Mutating a minibinder against a bacterial methyltransferase

The target was a bacterial S-adenosyl-L-methionine-dependent methyltransferase.

Target sequence: MVKLPAVARTAIGPIAIAAIEQHVPANQRLVRDDLAVRMLPRRVRLVVGMCRWRPVREWLAGLVNRSAPGLWGSMLCRKRYADDQVSAAVQARINQVVVLGSGFDTRARRLVVPAGASAFEVDLPASIDHKRKVTRDRGPAGVRLVAVDFRTDDLAECLAAAGFRMDEPAMVVWEAVTQYLTEDGVRRTLASLGRLPAGSRLIFTYIRADFLDGRELYGAGALRRWFVTRQRLWHFGIAPEDVDGLLREYGWVEREQVGPTEYQHRYVRPAARELPTSEIERFVYAVKP

Starting binder sequence: DDDDDDDDDEKERKRIDSILVTILFDIVVNYPKNNDDDDDDDDKFELEYLKDMFEFFIDFALN

The predicted pose of the binder on its target:
């Protein structure tokens, strides 16, 4: 069995936060994800269970937010934004959804398969092997798990072998991945996605270049020290104003970016929550003209 | 004055966080495996994650 790399461990936190959110009353819940807890290892599930008790949940969220301001709320809002965009795409009759670097994500199972659309999750072979075991996926009626060894494999060929149609519109979800890639890796992925036809949609997140470079810490110096300096896991950042230009090089048009202000207005305040949101990561929505 | 009060409150909060993180880590690390022989790689993966989180939060609390 191939050992999971250190980058794969970073996928547990966001799913744990989503699982903990399910303890929040339904009228204040930012993300509805009943599958999240099932993706978690058993000791992490114990922590999720302890967070049913409000003082434990609030202490843990506070700990995370003190170390990286707004991280807890932004991870929830990010998941909500991606859920909303995927739902909108399938309702608009985009019949293929691809999740790049899927990790422990549950969105394809929750939103794509029930809508009758084709779902593809792409990740490293070890991560896909692990997810098969946890989810017991059995075939085309469910989520199609696509193992891609980026050293040797062509993404488009691997997707096509799983039944993906490059000549039909697709919704592509690229959440919490770009910072782990080199700029070349980001550009190669965008070049592959540029082959998709008009009407295709792309959502992705990025880390601000000024945070990655250490020019602005936004109060999250400990997070930068961990991911950039000590663990050396984050390599790519971009300035918000440069995103549209990068996308246009590969045939995509930026439709919106959302960050902490939009998360507050769209999700946090309407749910009557008092959750800070973070400056360091932004979501982009783009279309193929 | 206000800066000094904020610094003392932050020190106390970090001390409490360090204690609670340590207690939590002890609880979850010692939580027994349902079937240890079935998947030692998954157990190792989880313990490495928990070690990473413990190291991150303890380092934050000490600095």
């Amino acid at each position: 069995m191939v050992k999971l790399p250190a980058v794969a461990r970073t996928a547990i936190g966001p799913i744990a936060i989503a699982a903990i959110e399910q303890h929040v009353p339904a009228n204040q819940r930012l993300v509805r994800d009943d599958l999240a807890v099932r993706m978690l290892p058993r000791r992490v599930r114990l922590v999720v269970g302890m967070c049913r008790w409000r003082p434990v949940r609030e202490w843990l969220a506070g700990l995370v937010n003190r170390s990286a301001p707004g991280l807890w709320g932004s991870m929830l809002c990010r998941k909500r934004y991606a859920d909303d965009q995927v739902s909108a795409a399938v309702q608009a009759r985009i019949n293929q959804v691809v999740v790049l670097g899927s990790g422990f994500d549950t969105r394809a199972r929750r939103l794509v398969v029930p809508a009758g659309a084709s779902a593809f999750e792409v990740d490293l072979p070890a991560s896909i092997d692990h997810k098969r075991k946890v989810t017991r996926d059995r075939g085309p009626a469910g989520v199609r798990l696509v193992a891609v060894d980026f050293r040797t494999d062509d993404l488009a060929e691997c997707l096509a072998a799983a039944g993906f149609r490059m000549d039909e519109p697709a919704m592509v979800v690229w959440e919490a991945v770009t910072q782990y890639l080199t700029e070349d890796g980001v550009r190669r992925t965008l070049a592959s996605l540029g082959r998709l036809p008009a009407g295709s949609r792309l959502i992705f997140t990025y880390i601000r270049a000024d945070f990655l470079d250490g020019r602005e810490l936004y109060g999250a110096g400990a997070l930068r020290r961990w991911f950039v300096t000590r663990q050396r896991l984050w390599h790519f950042g971009i300035a918000p104003e440069d995103v549209d230009g990068l996308l246009r090089e590969y045939g995509w048009v930026e439709r919106e970016q959302v960050g902490p202000t939009e998360y507050q207005h769209r999700y946090v305040r309407p749910a009557a929550r008092e959750l800070p949101t973070s400056e360091i990561e932004r979501f982009v929505y783009a279309v193929k003209p | 004055d206000d800066d000094d009060d904020d610094d003392d409150d932050e020190k106390e909060r970090k001390r409490i966080d360090s204690i609670l993180v340590t207690i939590l880590f002890d609880i979850v690390v010692n939580y027994p495996k349902n079937n240890d022989d079935d998947d030692d790689d998954d157990d190792k993966f989880e313990l490495e994650y928990l070690k990473d989180m413990f190291e991150f939060f303890i380092d934050f609390a000490l600095n």

Nothing here was measured; every structure and outcome is a prediction.

The first trial combined two binder mutations, Asp17→Ser and Glu48→Ala. Asp17, in the first helix, had hydrogen-bonded to target Trp59, rested against Leu63 and formed a salt bridge with Arg66. Glu48, in the second helix, had paired with target Arg9. Predicted binding was far weaker, and the binder could not be placed reliably. Losing acids opposite arginines was a plausible cause, though either mutation might have been responsible.

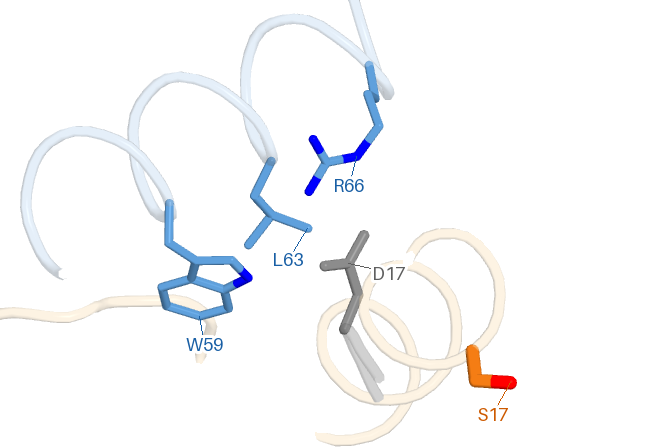
Asp17→Ser beside target Trp59, Leu63 and Arg66, with the old side chain gray, the new one orange and target residues blue. Dashes in these pictures mark polar contacts in a single prediction; the text counts only contacts that most of the models share.

The starting design remained the parent sequence for Arg13→Asn with Glu48→Arg. Binder Arg13, in the first helix, had lain against the similarly charged target Arg66, while Glu48 had bridged to target Arg9. This variant was a much poorer predicted binder, with no trustworthy binding mode. Reversing the charge at position 48 probably turned attraction into repulsion, but the asparagine could also have contributed.

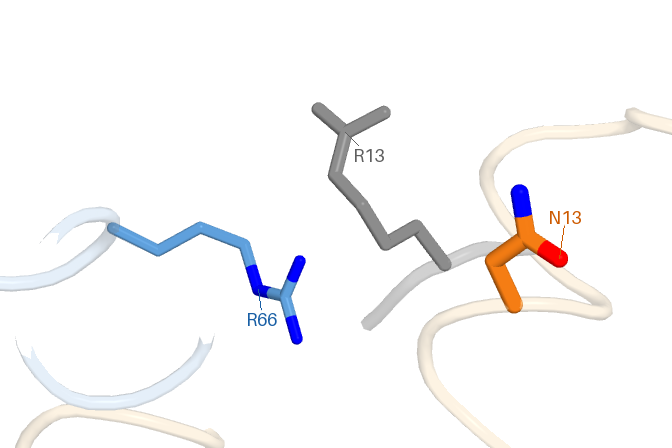
Arg13→Asn beside target Arg66.

Asp43→Glu lengthened a second-helix acid that had paired with target Arg42 and Arg43. Predicted binding was essentially unchanged, and the mutation was not kept. The glutamate reached only Arg43, while binder Val28 gained contact with that arginine, perhaps offsetting the loss.

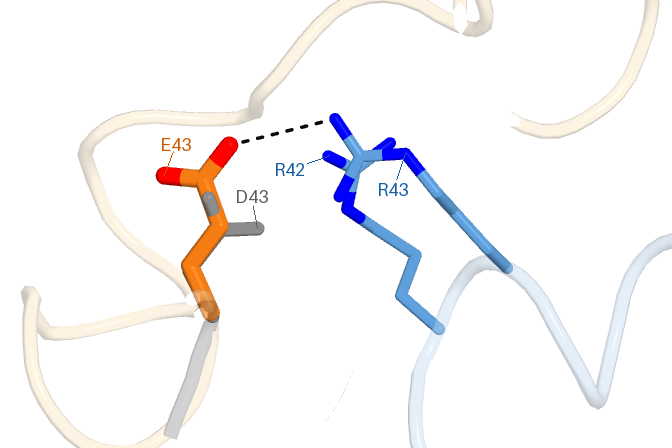
Asp43→Glu with target Arg42 and Arg43.

Next came Glu46→Lys. This second-helix glutamate had nestled against target Pro41, hydrogen-bonded to the backbone of Arg42, Arg43 and Val44, and formed a salt bridge with Arg43. The modelled interface deteriorated severely, leaving no dependable pose. The carboxylate had apparently capped the exposed amide groups at the start of a target helix. Lysine cannot accept those hydrogen bonds and would bring positive charge close to the arginines.

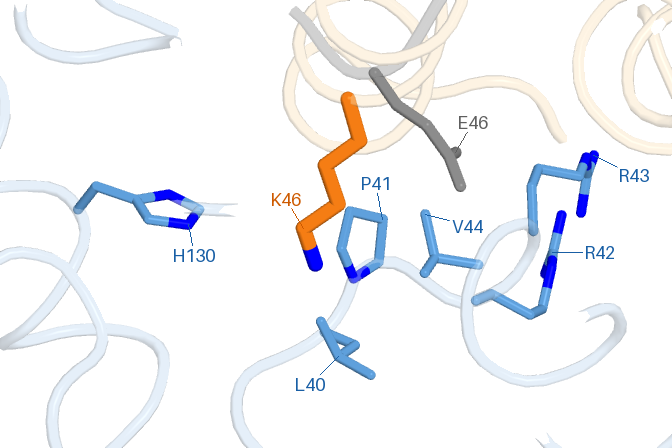
Glu46→Lys with target Pro41, Arg42, Arg43, Val44 and His130.

The fifth trial made Asp17→Asn and Leu20→Pro in the first helix. Both original residues had touched target Trp59, and Asp17 had also engaged target Leu63 and Arg66. The pair was expected to hurt badly, and the binder's position became uncertain. Asparagine removed the charge needed for a salt bridge, and proline tends to break helices; either could have accounted for the result.

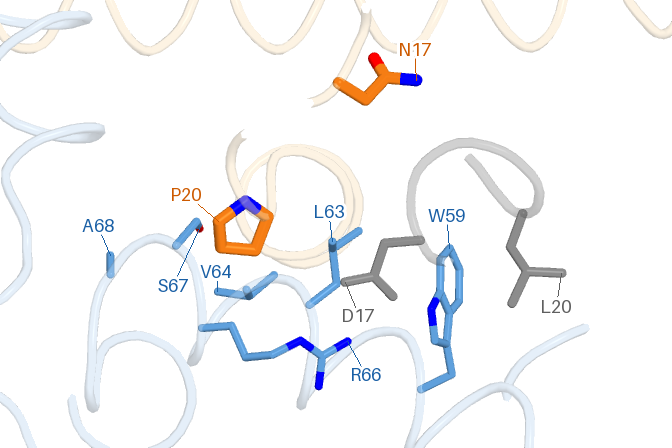
Asp17→Asn and Leu20→Pro near target Trp59, Leu63 and Arg66.

Asp17→Gly was then paired with Leu24→Ile. Asp17 had contacted target Trp59, Leu63 and Arg66, and Leu24, two turns along, had leaned on target Met50 and Trp59. Predicted binding was much weaker, with no convincing complex to inspect. Glycine removed the side chain, and both replacements favor helices less than the originals. Every variant lacking Asp17 had fared badly, suggesting that it mattered, although it was never mutated alone.

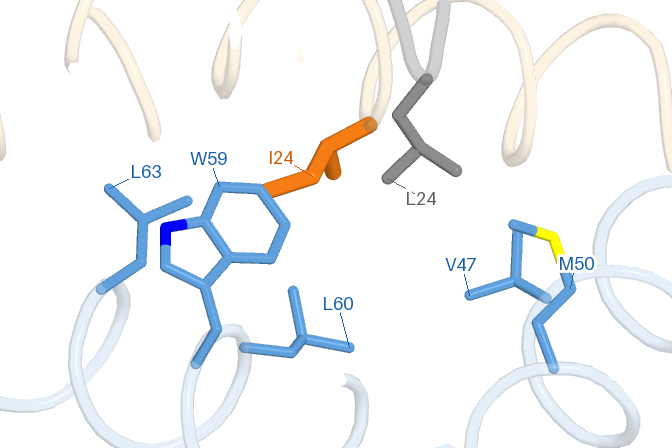
Leu24→Ile among target Val47, Met50, Trp59, Leu60 and Leu63.

Arg13→Gln changed only the binder arginine that had sat against target Arg66. The result was a better predicted binder, which became the parent sequence. Glutamine still lay against Arg66, so the likely benefit was relief of charge repulsion without loss of packing. In hindsight, this cast more suspicion on Glu48→Arg in the second trial, though the shorter asparagine need not have behaved like glutamine.

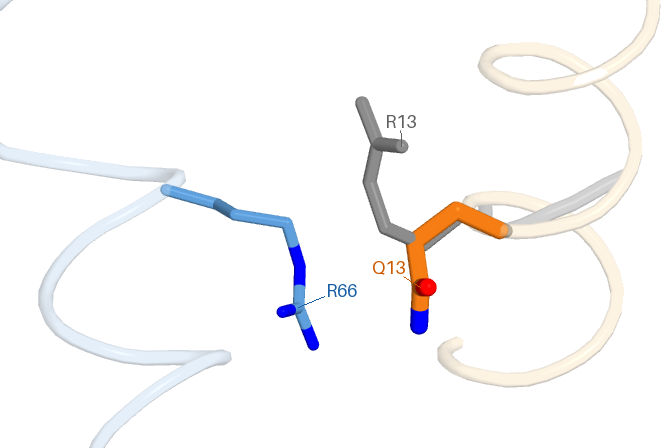
Arg13→Gln beside target Arg66.

The eighth trial introduced Phe56→Tyr and Phe57→Val in the second helix. Phe56 had sat among target Ser67, Ala222, Leu223 and Trp226, and Phe57 against target Leu63 and Val64. The modelled interface deteriorated. Tyrosine kept its neighbors and added a hydrogen bond to Ser67, but valine no longer reached Val64. Elsewhere, binder Val21 lost target Leu63, binder Gln13 lost target Arg66, and salt bridges rearranged. Poorer hydrophobic packing may have outweighed the new bond, but the mutations were not separated.

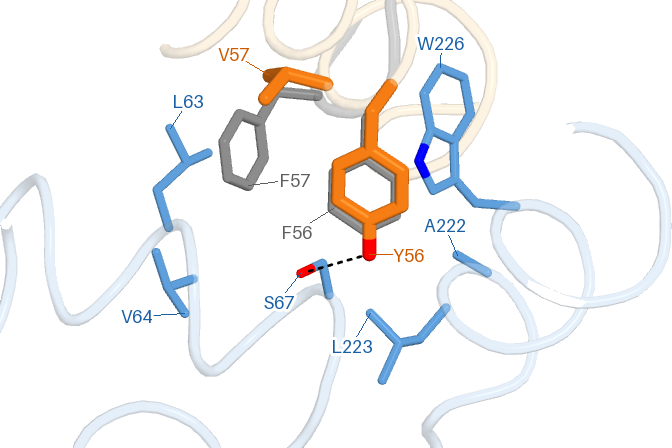
Phe56→Tyr and Phe57→Val with target Leu63, Val64, Ser67, Ala222, Leu223 and Trp226.

Asp37→Glu altered a residue in the binder's connecting loop that had no lasting contact with the target. It was expected neither to help nor to hurt, and was set aside. Glutamate found no partner either, as seemed reasonable for a conservative change outside the interface.

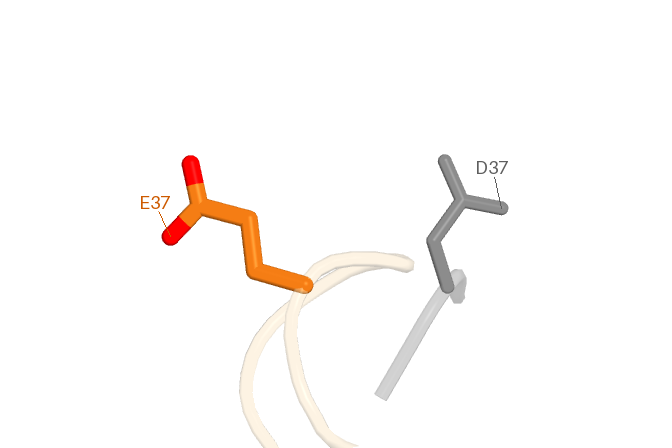
Asp37→Glu in the binder's loop.

Late in the second helix, Asp59→Pro replaced an acid that paired with target Arg225 and Arg230 in the parent sequence. Predicted binding became far weaker. Proline made no persistent target contact, and the distant bridge from binder Asp43 to target Arg42 also disappeared. Lost charge pairing and a distorted helix probably both contributed.

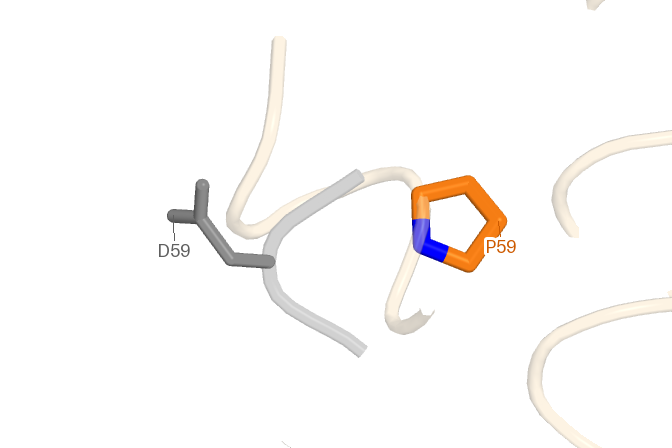
Asp59→Pro in the binder's second helix.

Glu46→Tyr revisited the acid that had held the target backbone from Arg42 to Val44 and paired with Arg43. This gave a poorer predicted binder. Tyrosine lay against target Ile12, Pro41 and His130 and hydrogen-bonded to the histidine, while neighboring binder Phe45 lost contact with target Ile12 and Phe104. The ring's new contacts apparently could not replace the helix cap and salt bridge, consistent with the lysine result.

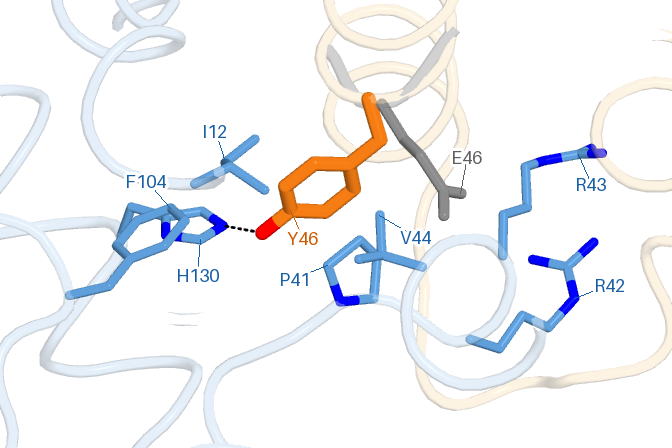
Glu46→Tyr with target Ile12, Pro41 to Val44, Phe104 and His130.

The twelfth trial combined Phe60→Tyr and Asn63→Asp at the binder's C-terminal end. Phe60 had touched target Arg66, Ser67 and Ala222, whereas Asn63 had only grazed target Arg225. The modelled interface improved, and both mutations joined Gln13 in the parent sequence. Tyr60 settled against target Leu63, Arg66 and Ser67, and Asp63 took over the salt bridge to target Arg225 from binder Asp59, which kept target Arg230. Giving each arginine its own acid may have helped, as may the shifted ring; neither mutation could be credited alone.

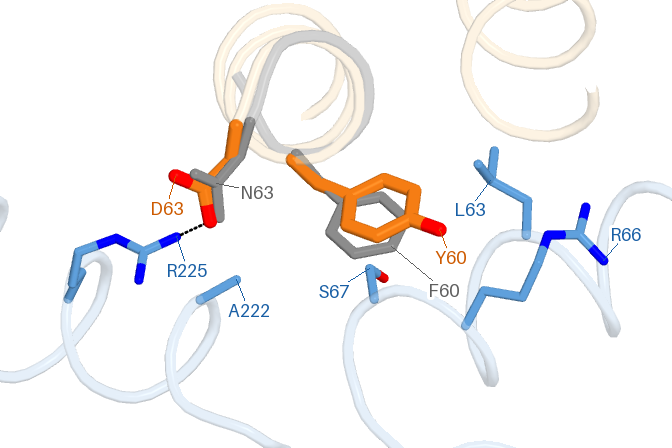
Phe60→Tyr and Asn63→Asp with target Leu63, Arg66, Ser67, Ala222 and Arg225.

Tyr49→Trp enlarged a second-helix ring that had rested on target Arg9, Ile12 and Val44. Predicted binding stayed about level, so tyrosine was retained. Tryptophan kept those contacts and hydrogen-bonded to the Arg9 backbone, and binder Val28 gained contact with target Arg43 and Val47. Why these additions brought no benefit was unclear.

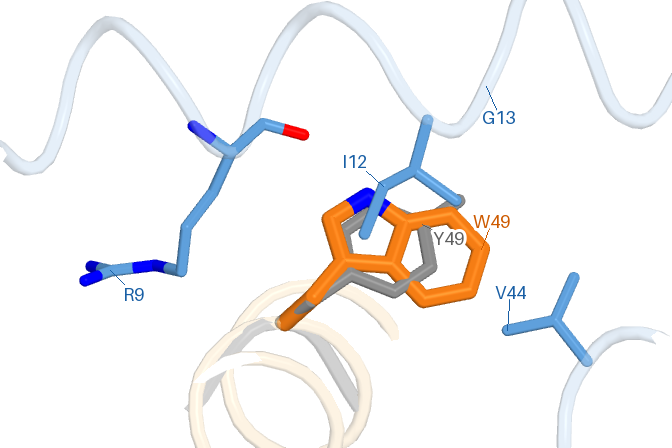
Tyr49→Trp with target Arg9, Ile12, Gly13 and Val44.

The next trial coupled Asp7→Thr with Tyr49→Trp. Asp7, early in the first helix, had no regular target partner, while Tyr49 had touched target Arg9, Ile12 and Val44. The variant was a comparable predicted binder and was not adopted. Threonine stayed unengaged, tryptophan repeated its backbone bond, and binder Asp59 regained target Arg225. Comparison with tryptophan alone suggested that the threonine mattered little.

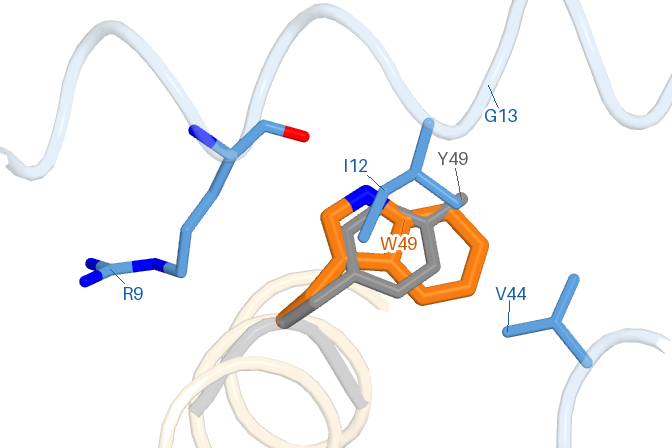
Tyr49→Trp in the double mutant, with target Arg9, Ile12, Gly13 and Val44.

Asp37→Glu and Asp41→Glu lengthened the unpartnered loop acid and another at the start of the second helix, which had brushed target Met1. Predicted binding hardly moved, and the parent sequence stood. Glu37 remained free, Glu41 just reached target Lys3, and binder Asp42 lost its hydrogen bond to target His130. These peripheral positions seemed to tolerate either acid.

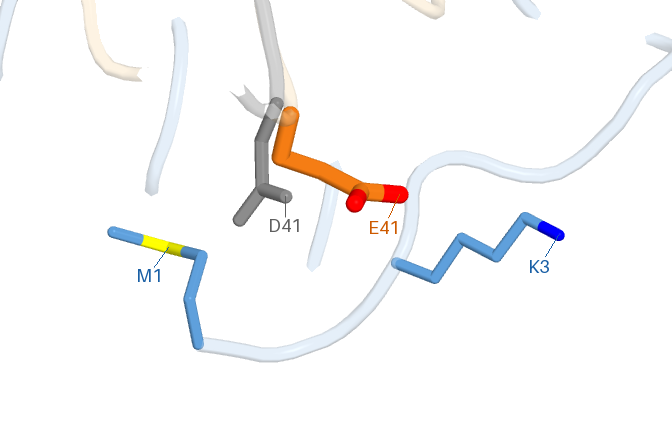
Asp41→Glu near target Met1 and Lys3.

The best design therefore came from the twelfth trial and carried Arg13→Gln, Phe60→Tyr and Asn63→Asp. It was a far better predicted binder than the starting design, with a confidently modelled interface.

Final binder sequence: DDDDDDDDDEKEQKRIDSILVTILFDIVVNYPKNNDDDDDDDDKFELEYLKDMFEFFIDYALD

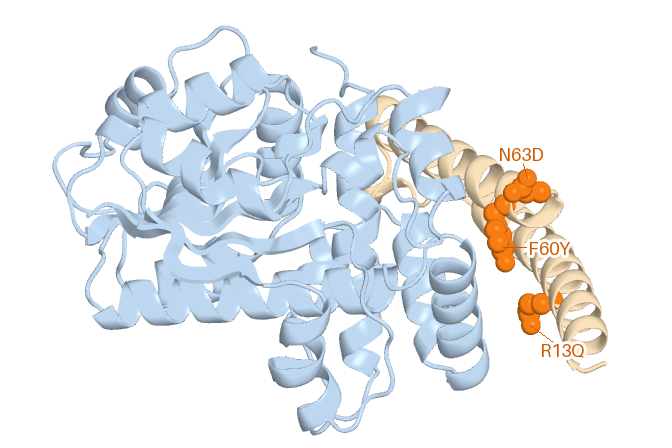
The final complex, with the target pale blue, the binder pale orange and side chains that differ from the start as orange spheres.

Overall, the predictions favored a binder that met this target's arginines with acids. The clearest case was Glu46, which both paired with target Arg43 and capped its helix. Paired mutations gave less direct support for Asp17, Glu48 and Asp63, opposite target Arg66, Arg9 and Arg225 respectively. Asp59 supplied a partner for target Arg230, and either acid served at position 43. At position 13, neutral glutamine was preferred to arginine.

The modelled packing relied on aliphatic binder residues at 20, 21 and 24 around target Trp59, and on aromatic rings at 45, 49, 56, 57 and 60, although not all were tested individually. Position 49 accepted tyrosine or tryptophan, and the changes at peripheral positions 7, 37 and 41 offered no gain. The predictions argued against placing positive charge beside the target's arginines, putting proline in either helix or giving up the acid at 46, and, more tentatively, against shrinking Phe57.